# A nanobody against a Companilactobacillus transcriptional regulator

The starting design was a 114-residue nanobody with no reliably predicted placement on its target, a transcriptional regulator from Companilactobacillus (possibly just one domain of it). All structures and outcomes here were computed, not measured, with each effect judged by comparing how predicted interfaces scored.

Target sequence: MFSYGKDTIAVAPGATIYEQIVDRKITISDFSQKIGMNKKDTEQLFTGKIEITPEIANKLTKILGIPTTFWLNMEAQYRDDLKQIKLEQKDSGCNFSKIEN

Starting nanobody: QVQLVESGGGLVQAEGSLRLSCLVSGDDFRYSRLGWYRQAPGKQREFVARIVTERNTYYADSVRGRFTISKDNSKKTLYLQMGSLQPEDTAVYYCRLLGYGNYWGQGTQVTVSS

Here is the predicted structure of the unmutated complex.
């Protein structure tokens, strides 16, 4: 999932998760079972609507072999990027929204 | 500890091309998000391009179609192929690695003359 500001692109950790399961030939169904999520929650994980908590990061480590700190650092950066995008949109997008509405 | 060393900057004529390289020391290159940012004089640092895998790339609108990000995992090197360069592309270009930590290179100057 990509989110866009003027100068900032936020990419959810779920984009990396998706690429890793594809590379390992793990189906989305198998991944959902291993991570303990239904179809809806798995889609929300891929799109960044579900936060990567330490519990989720530990499960990702067990499934994918990539350390927990990697996932937590990506989550922190994603949330910082989203915050920056909101600031960029406030500077340019809020003015447009008030005029157009 | 991860270190990033950029090279390949310089002076080039408008419509010219340059290839930037970023050599990364460390073991997390393969999984990490790698990117290029740039900062023109008197302006804020801005995103240029990002890569995770060859199939997971993204570009700022201002460079899409002109610039290509790529990497070589065996050489632990990130690349930015810059084509159709314009004076507004003049900036210090920084590589970035986001993985176990968040690391920046020292930057390499690109100057595009008209």
């Amino acid at each position: 999932m990509f989110s866009y500001g003027k100068d900032t692109i936020a990419v959810a950790p779920g984009a990396t998760i998706y690429e890793q399961i594809v590379d390992r030939k793990i189906t989305i169904s198998d991944f959902s079972q291993k991570i303990g999520m239904n179809k809806k929650d798995t889609e929300q994980l891929f799109t960044g609507k579900i936060e990567i908590t330490p519990e989720i990061a530990n499960k990702l480590t067990k499934i994918l072999g990539i350390p927990t700190t990697f996932w937590l650092n990506m989550e922190a950066q994603y949330r910082d990027d989203l915050k920056q995008i909101k600031l960029e949109q406030k500077d340019s997008g809020c003015n447009f929204s008030k005029i157009e509405n | 500890q991860v270190q990033l060393v950029e090279s390949g900057g310089g002076l080039v004529q408008a419509e010219g091309s340059l290839r930037l390289s970023c050599l990364v020391s460390g073991d997390d290159f393969r999984y990490s998000r790698l990117g290029w940012y740039r900062q023109a004089p008197g302006k804020q640092r801005e995103f240029v391009a990002r890569i995770v895998t060859e199939r997971n790339t993204y570009y700022a609108d201002s460079v899409r179609g002109r610039f290509t990000i790529s990497k070589d995992n065996s050489k632990k090197t990130l690349y930015l192929q810059m084509g159709s360069l314009q004076p507004e592309d003049t900036a210090v270009y920084y590589c970035r690695l986001l993985g176990y930590g968040n690391y920046w290179g020292q930057g390499t100057q690109v100057t595009v003359s008209s």

Residues are numbered sequentially along each chain, not by an antibody scheme. Each candidate was made from the parent sequence, the best design up to that point, and compared with it. Substitutions always refer to the binder.

## CDR3 and its neighbouring loops

Y100N/G101N, in CDR3, ranked lower than the starting design. It replaced an aromatic ring and a flexible glycine with small amides, but neither version had a dependable pose, so contacts could not explain the drop.

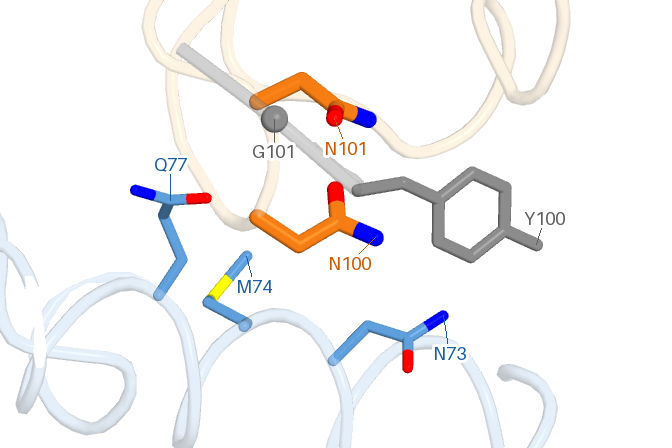
Y100N/G101N near target N73, M74 and Q77, with the old binder laid onto the new pose, old side chains gray, new ones orange and target residues blue. Here and below, any dashes link polar atoms that lie close in one sampled model; some don't hold up in repeat predictions, and the text doesn't count them.

R96L/N102S, also in CDR3, left the score about where it was. With a positive charge removed and a polar side chain shortened, the placement remained uncertain, and the parent sequence stayed.

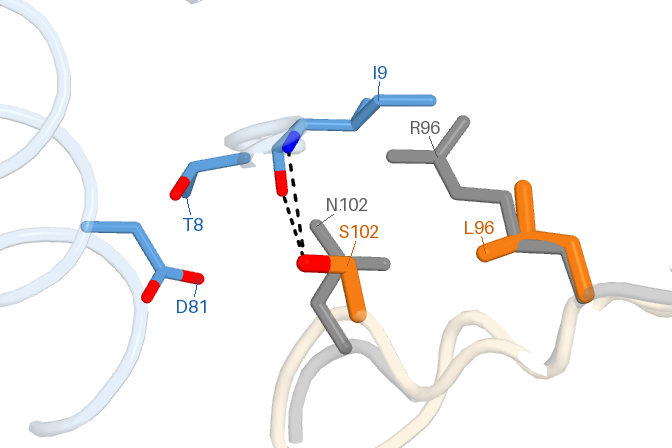
R96L/N102S with target T8, I9 and D81, the old binder laid onto the new pose.

With Y31R in CDR1, the modelled interaction got weaker. A long, charged side chain took the place of an aromatic one, though without a settled pose the loss could not be traced to any contact.

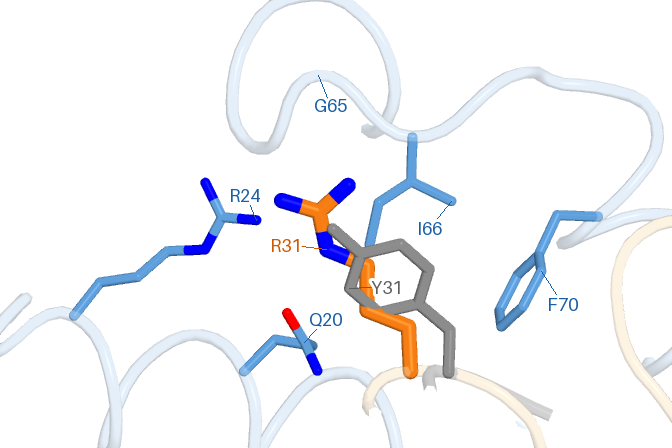
Y31R with target Q20, R24, G65, I66 and F70.

Y58Q, in CDR2, ranked level with the parent sequence and was not kept. Exchanging the ring for a slimmer amide gave the nanobody no definite site.

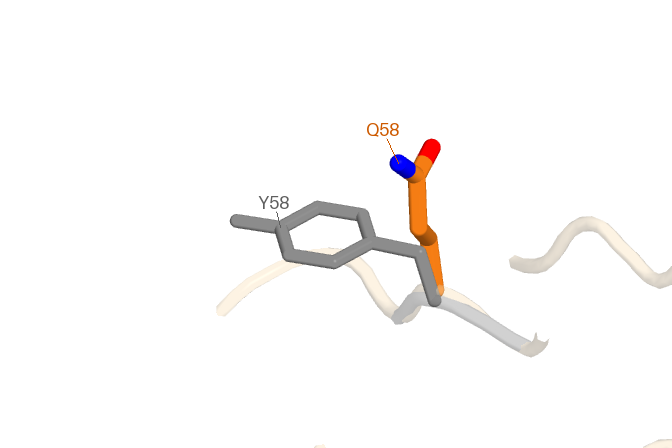
Y58Q, the old binder laid onto the new pose, with no target residue close enough to draw.

R33K/Y100F was inferior by the score. Both substitutions were conservative, keeping the charge in CDR1 and the ring in CDR3. The pose was still unresolved, and neither could be singled out as the cause.

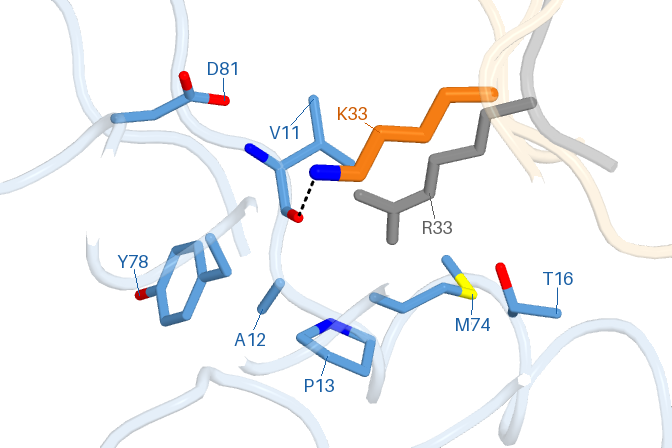
R33K with target V11, A12, P13, T16, M74, Y78 and D81.

R50E/L98P was expected to reduce affinity. It reversed a charge in CDR2 and put a backbone-restricting proline into CDR3, but there were no trustworthy contacts to show which mattered.

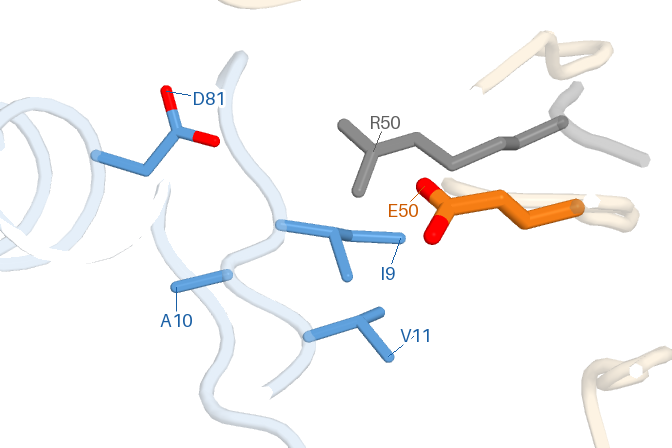
R50E with target I9, A10, V11 and D81.

## CDR1, CDR2 and the edge of CDR3

S32A/R33Y made no clear difference to the ranking. It left CDR1 less polar and the binder still without a convincing placement, so it was set aside.

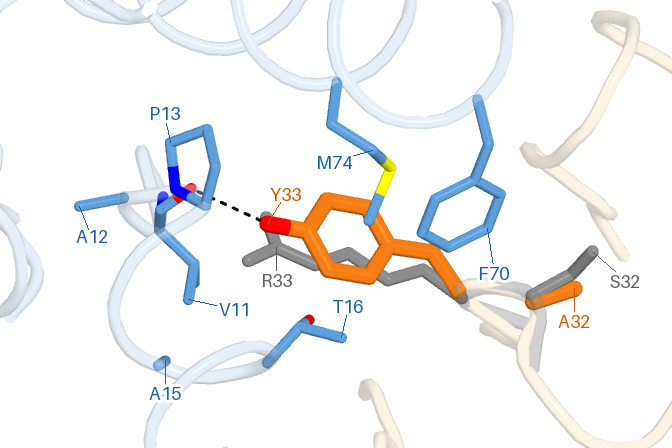
S32A/R33Y with target V11, A12, P13, A15, T16, F70 and M74.

G99Y ranked lower. A bulky residue in place of glycine may have restricted the shapes open to CDR3, although the structures were too uncertain to confirm this.

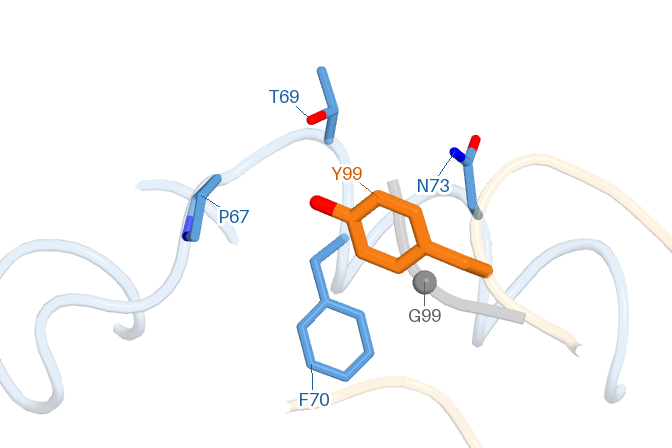
G99Y with target P67, T69, F70 and N73.

Y31W/R33W scored about the same as the parent sequence. Large aromatic surfaces in CDR1 were not enough to anchor the nanobody, and the starting design remained in place.

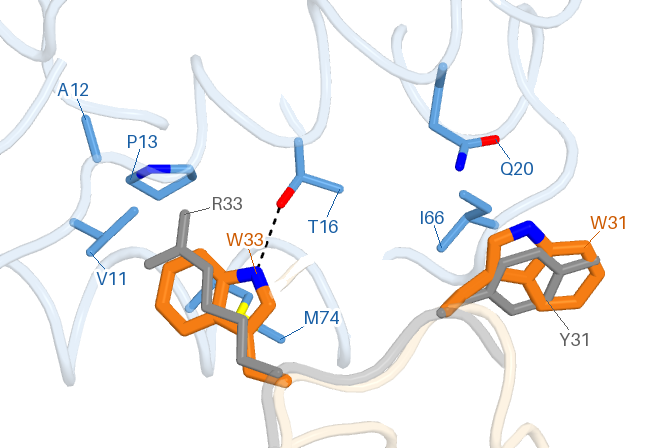
Y31W/R33W with target V11, A12, P13, T16, Q20, I66 and M74.

R50Q/Y58Q, both in CDR2, ranked far higher and became the parent sequence. The nanobody now had a well-defined pose. Its Q58 rested against target F2, Y4 and I9, on the N-terminal strands, while Q50 grazed F2, I9 and V11.

Y58Q alone had changed little, so removing R50 made the difference, at least with Q58 present. Since Q50 itself made so little contact, the likely benefit was relief from a long, charged side chain that suited this largely hydrophobic patch poorly.

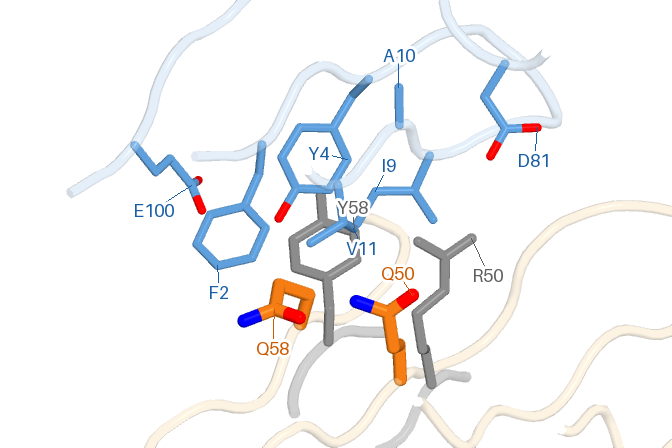
R50Q/Y58Q with target F2, Y4, I9, A10, V11, D81 and E100.

## The loops facing the target's helices

N56Y/N102R made the modelled interaction much weaker. In CDR2, N56 had hydrogen-bonded to target E19. The tyrosine lay against F2, Y18 and E19 without that bond, and binder V52 also lost contact with E19. In CDR3, R102 kept the hydrogen bond that N102 had made to target Q77, adding another to N73 and a salt bridge with D80.

The new contacts evidently did not compensate. Disruption around E19 was a plausible cause, but the substitutions were never tested apart.

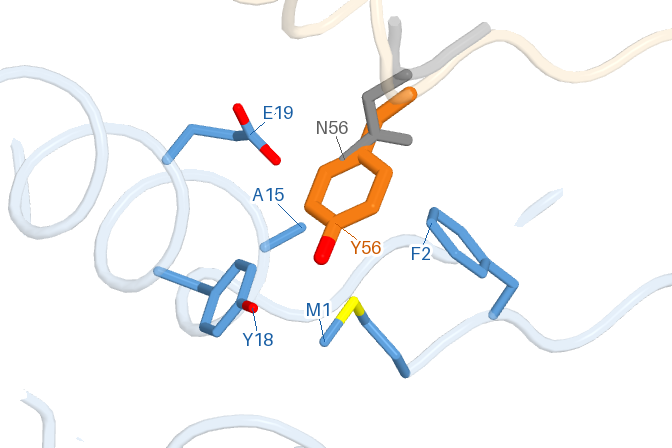
N56Y with target M1, F2, A15, Y18 and E19.

L98G was far inferior by the score. L98 had leaned on target Q77, and with glycine there the pose became unreliable again. The leucine probably supplied both nonpolar contact and support for the shape of CDR3.

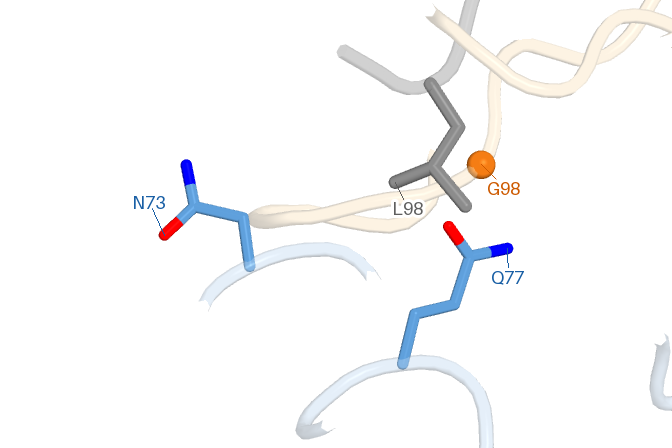
L98G with target N73 and Q77.

R33E was expected to reduce affinity. Binder R33 had lain against target V11 and M74 while hydrogen-bonding to T16 and the backbone of V11 and A12. Glutamate kept the nonpolar contacts but lost those bonds, despite gains in CDR2 that included a hydrogen bond from Q58 to target Y4. A carboxylate cannot donate to backbone carbonyls, and its shorter stem may have held the charge too near the hydrophobic residues.

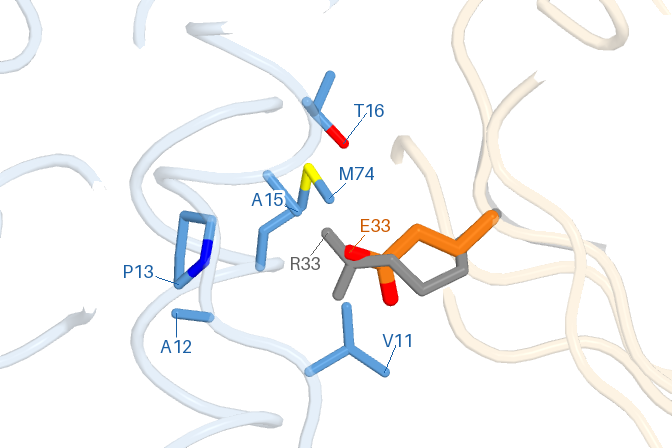
R33E with target V11, A12, P13, A15, T16 and M74.

## CDR1 and CDR2 between the target's strands and E19

V52I/E54D was superior by the score and was carried forward. V52 had touched target E19, whereas the larger isoleucine reached F2, V11, A15 and T16. E54 had had no steady partner. D54 made a backbone hydrogen bond to E19, though its charge sat close to the acidic E19 and D23.

Elsewhere, binder R55 gained a backbone hydrogen bond to E19 and Q50 settled against I9. R33 lost its bonds to A12 and T16, so these appeared dispensable, and framework F47 lost contact with T8. A closer CDR2 fit may have outweighed the costs, but neither substitution could take the credit alone.

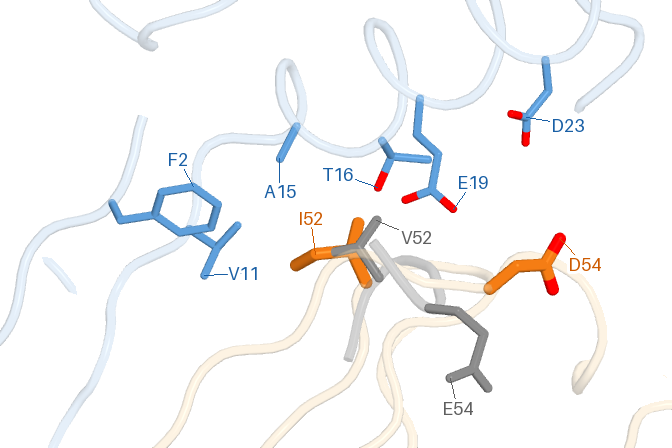
V52I/E54D with target F2, V11, A15, T16, E19 and D23.

S32G, in CDR1, strengthened the modelled interaction and gave the next parent sequence. Serine and glycine alike only brushed target F70, so the visible changes lay elsewhere. Binder T53 and N56 gained hydrogen bonds to E19, and I52 shifted toward E19 and away from F2, V11 and T16. Glycine may have given the neighbouring loops room to settle against this helix.

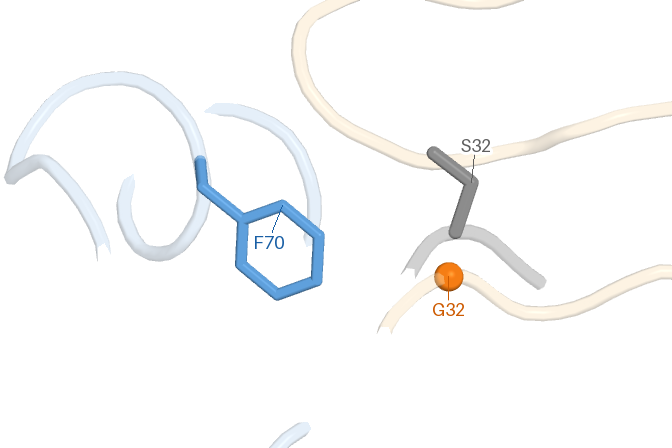
S32G with target F70.

Q58Y, which restored the original tyrosine, ranked lower. The glutamine had contacted target F2, Y4 and I9, while the ring exchanged Y4 for V11. Binder Q50 lost its contact with I9 and R55 its salt bridge with E19, even as R33 formed hydrogen bonds to V11, A12 and T16. Position 58 had seemed indifferent while R50 was present, but in this pose the ring appeared to displace CDR2.

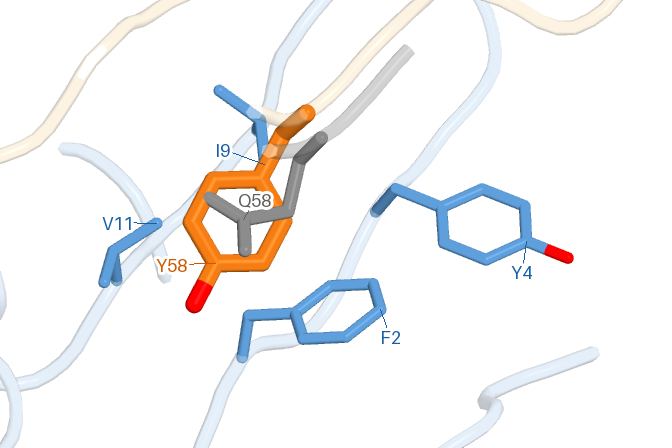
Q58Y with target F2, Y4, I9 and V11.

For R33H/I52V, the prediction was reduced affinity. Histidine kept arginine's contacts with target V11 and M74 and added a hydrogen bond to T16. Valine touched F2 and A15, where isoleucine had touched A15 and E19. Binder T53 and N56 lost their bonds to E19, Q50 left I9, and D54 made a backbone bond to E19 that brought its charge near E19 and D23. A poorer arrangement around the acidic residues may explain the result, with either substitution responsible.

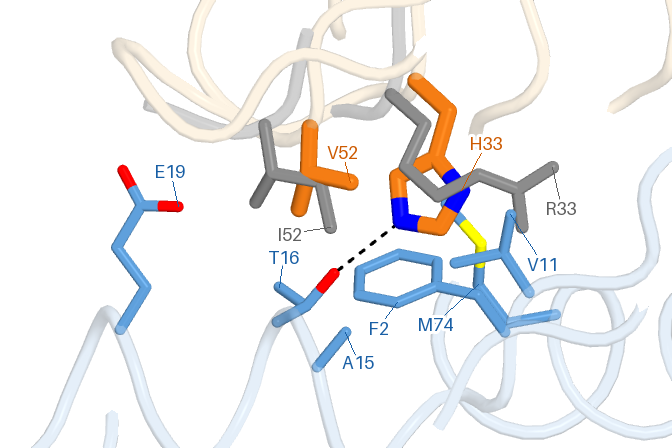
R33H/I52V with target F2, V11, A15, T16, E19 and M74.

Q50R/I52F ranked far lower. Q50 had rested on target I9, but arginine only skimmed I9 and V11, and F52 moved to F2 and V11 from the A15 and E19 that isoleucine had contacted. Framework E46 and F47 lost their contacts with target D7, including a backbone hydrogen bond, and R55 lost its salt bridge with E19. R33 again bonded to V11, A12 and T16 without rescuing the design. The outcome fitted the earlier evidence against R50, although the bulky phenylalanine may have contributed.

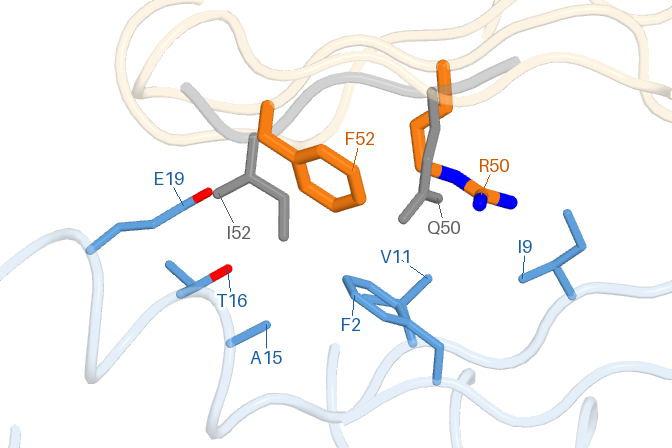
Q50R/I52F with target F2, I9, V11, A15, T16 and E19.

## The whole interface

The best design carried S32G/R50Q/V52I/E54D/Y58Q. It ranked far higher than the start and had a confidently predicted interface.

Final nanobody: QVQLVESGGGLVQAEGSLRLSCLVSGDDFRYGRLGWYRQAPGKQREFVAQIITDRNTQYADSVRGRFTISKDNSKKTLYLQMGSLQPEDTAVYYCRLLGYGNYWGQGTQVTVSS

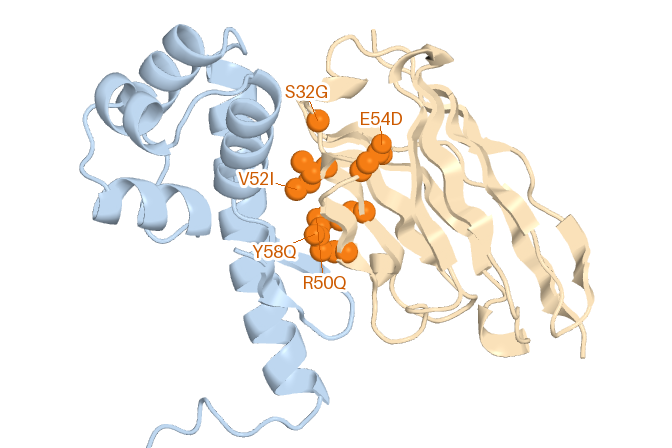
The final complex, with the target pale blue, the binder pale orange and side chains that differ from the start as orange spheres.

On the target's strands, the predictions favored neutral, moderately sized side chains: binder Q50 against I9, and Q58 against F2, Y4 and I9. Framework F47 added contact with I9 and a backbone hydrogen bond with target D7.

At the helix bearing E19, they favored a branched hydrophobic residue surrounded by polar partners. Binder I52 lay against A15 and E19, T53 and N56 hydrogen-bonded to E19, and R55 formed salt bridges with E19 and D23. In CDR1, glycine was preferred to serine at 32, with R33 against target V11 and M74 and Y31 against I66 and F70.

CDR3 covered the other helical region, with L98 on target Q77, R96 and N102 hydrogen-bonded to Q77, the G99 backbone bonded to N73, and Y100 on P67 and F70. Of these, L98 had the clearest support from a single substitution.

The predictions argued against arginine at 50, tyrosine at 58 in this pose, glutamate at 33 and glycine at 98. Aromatic residues at 52 and 56 were suspect, though tested only in pairs. Overall, the favored designs held CDR2 against both the strands and E19, and extra hydrogen bonds elsewhere did not make up for disturbing that fit.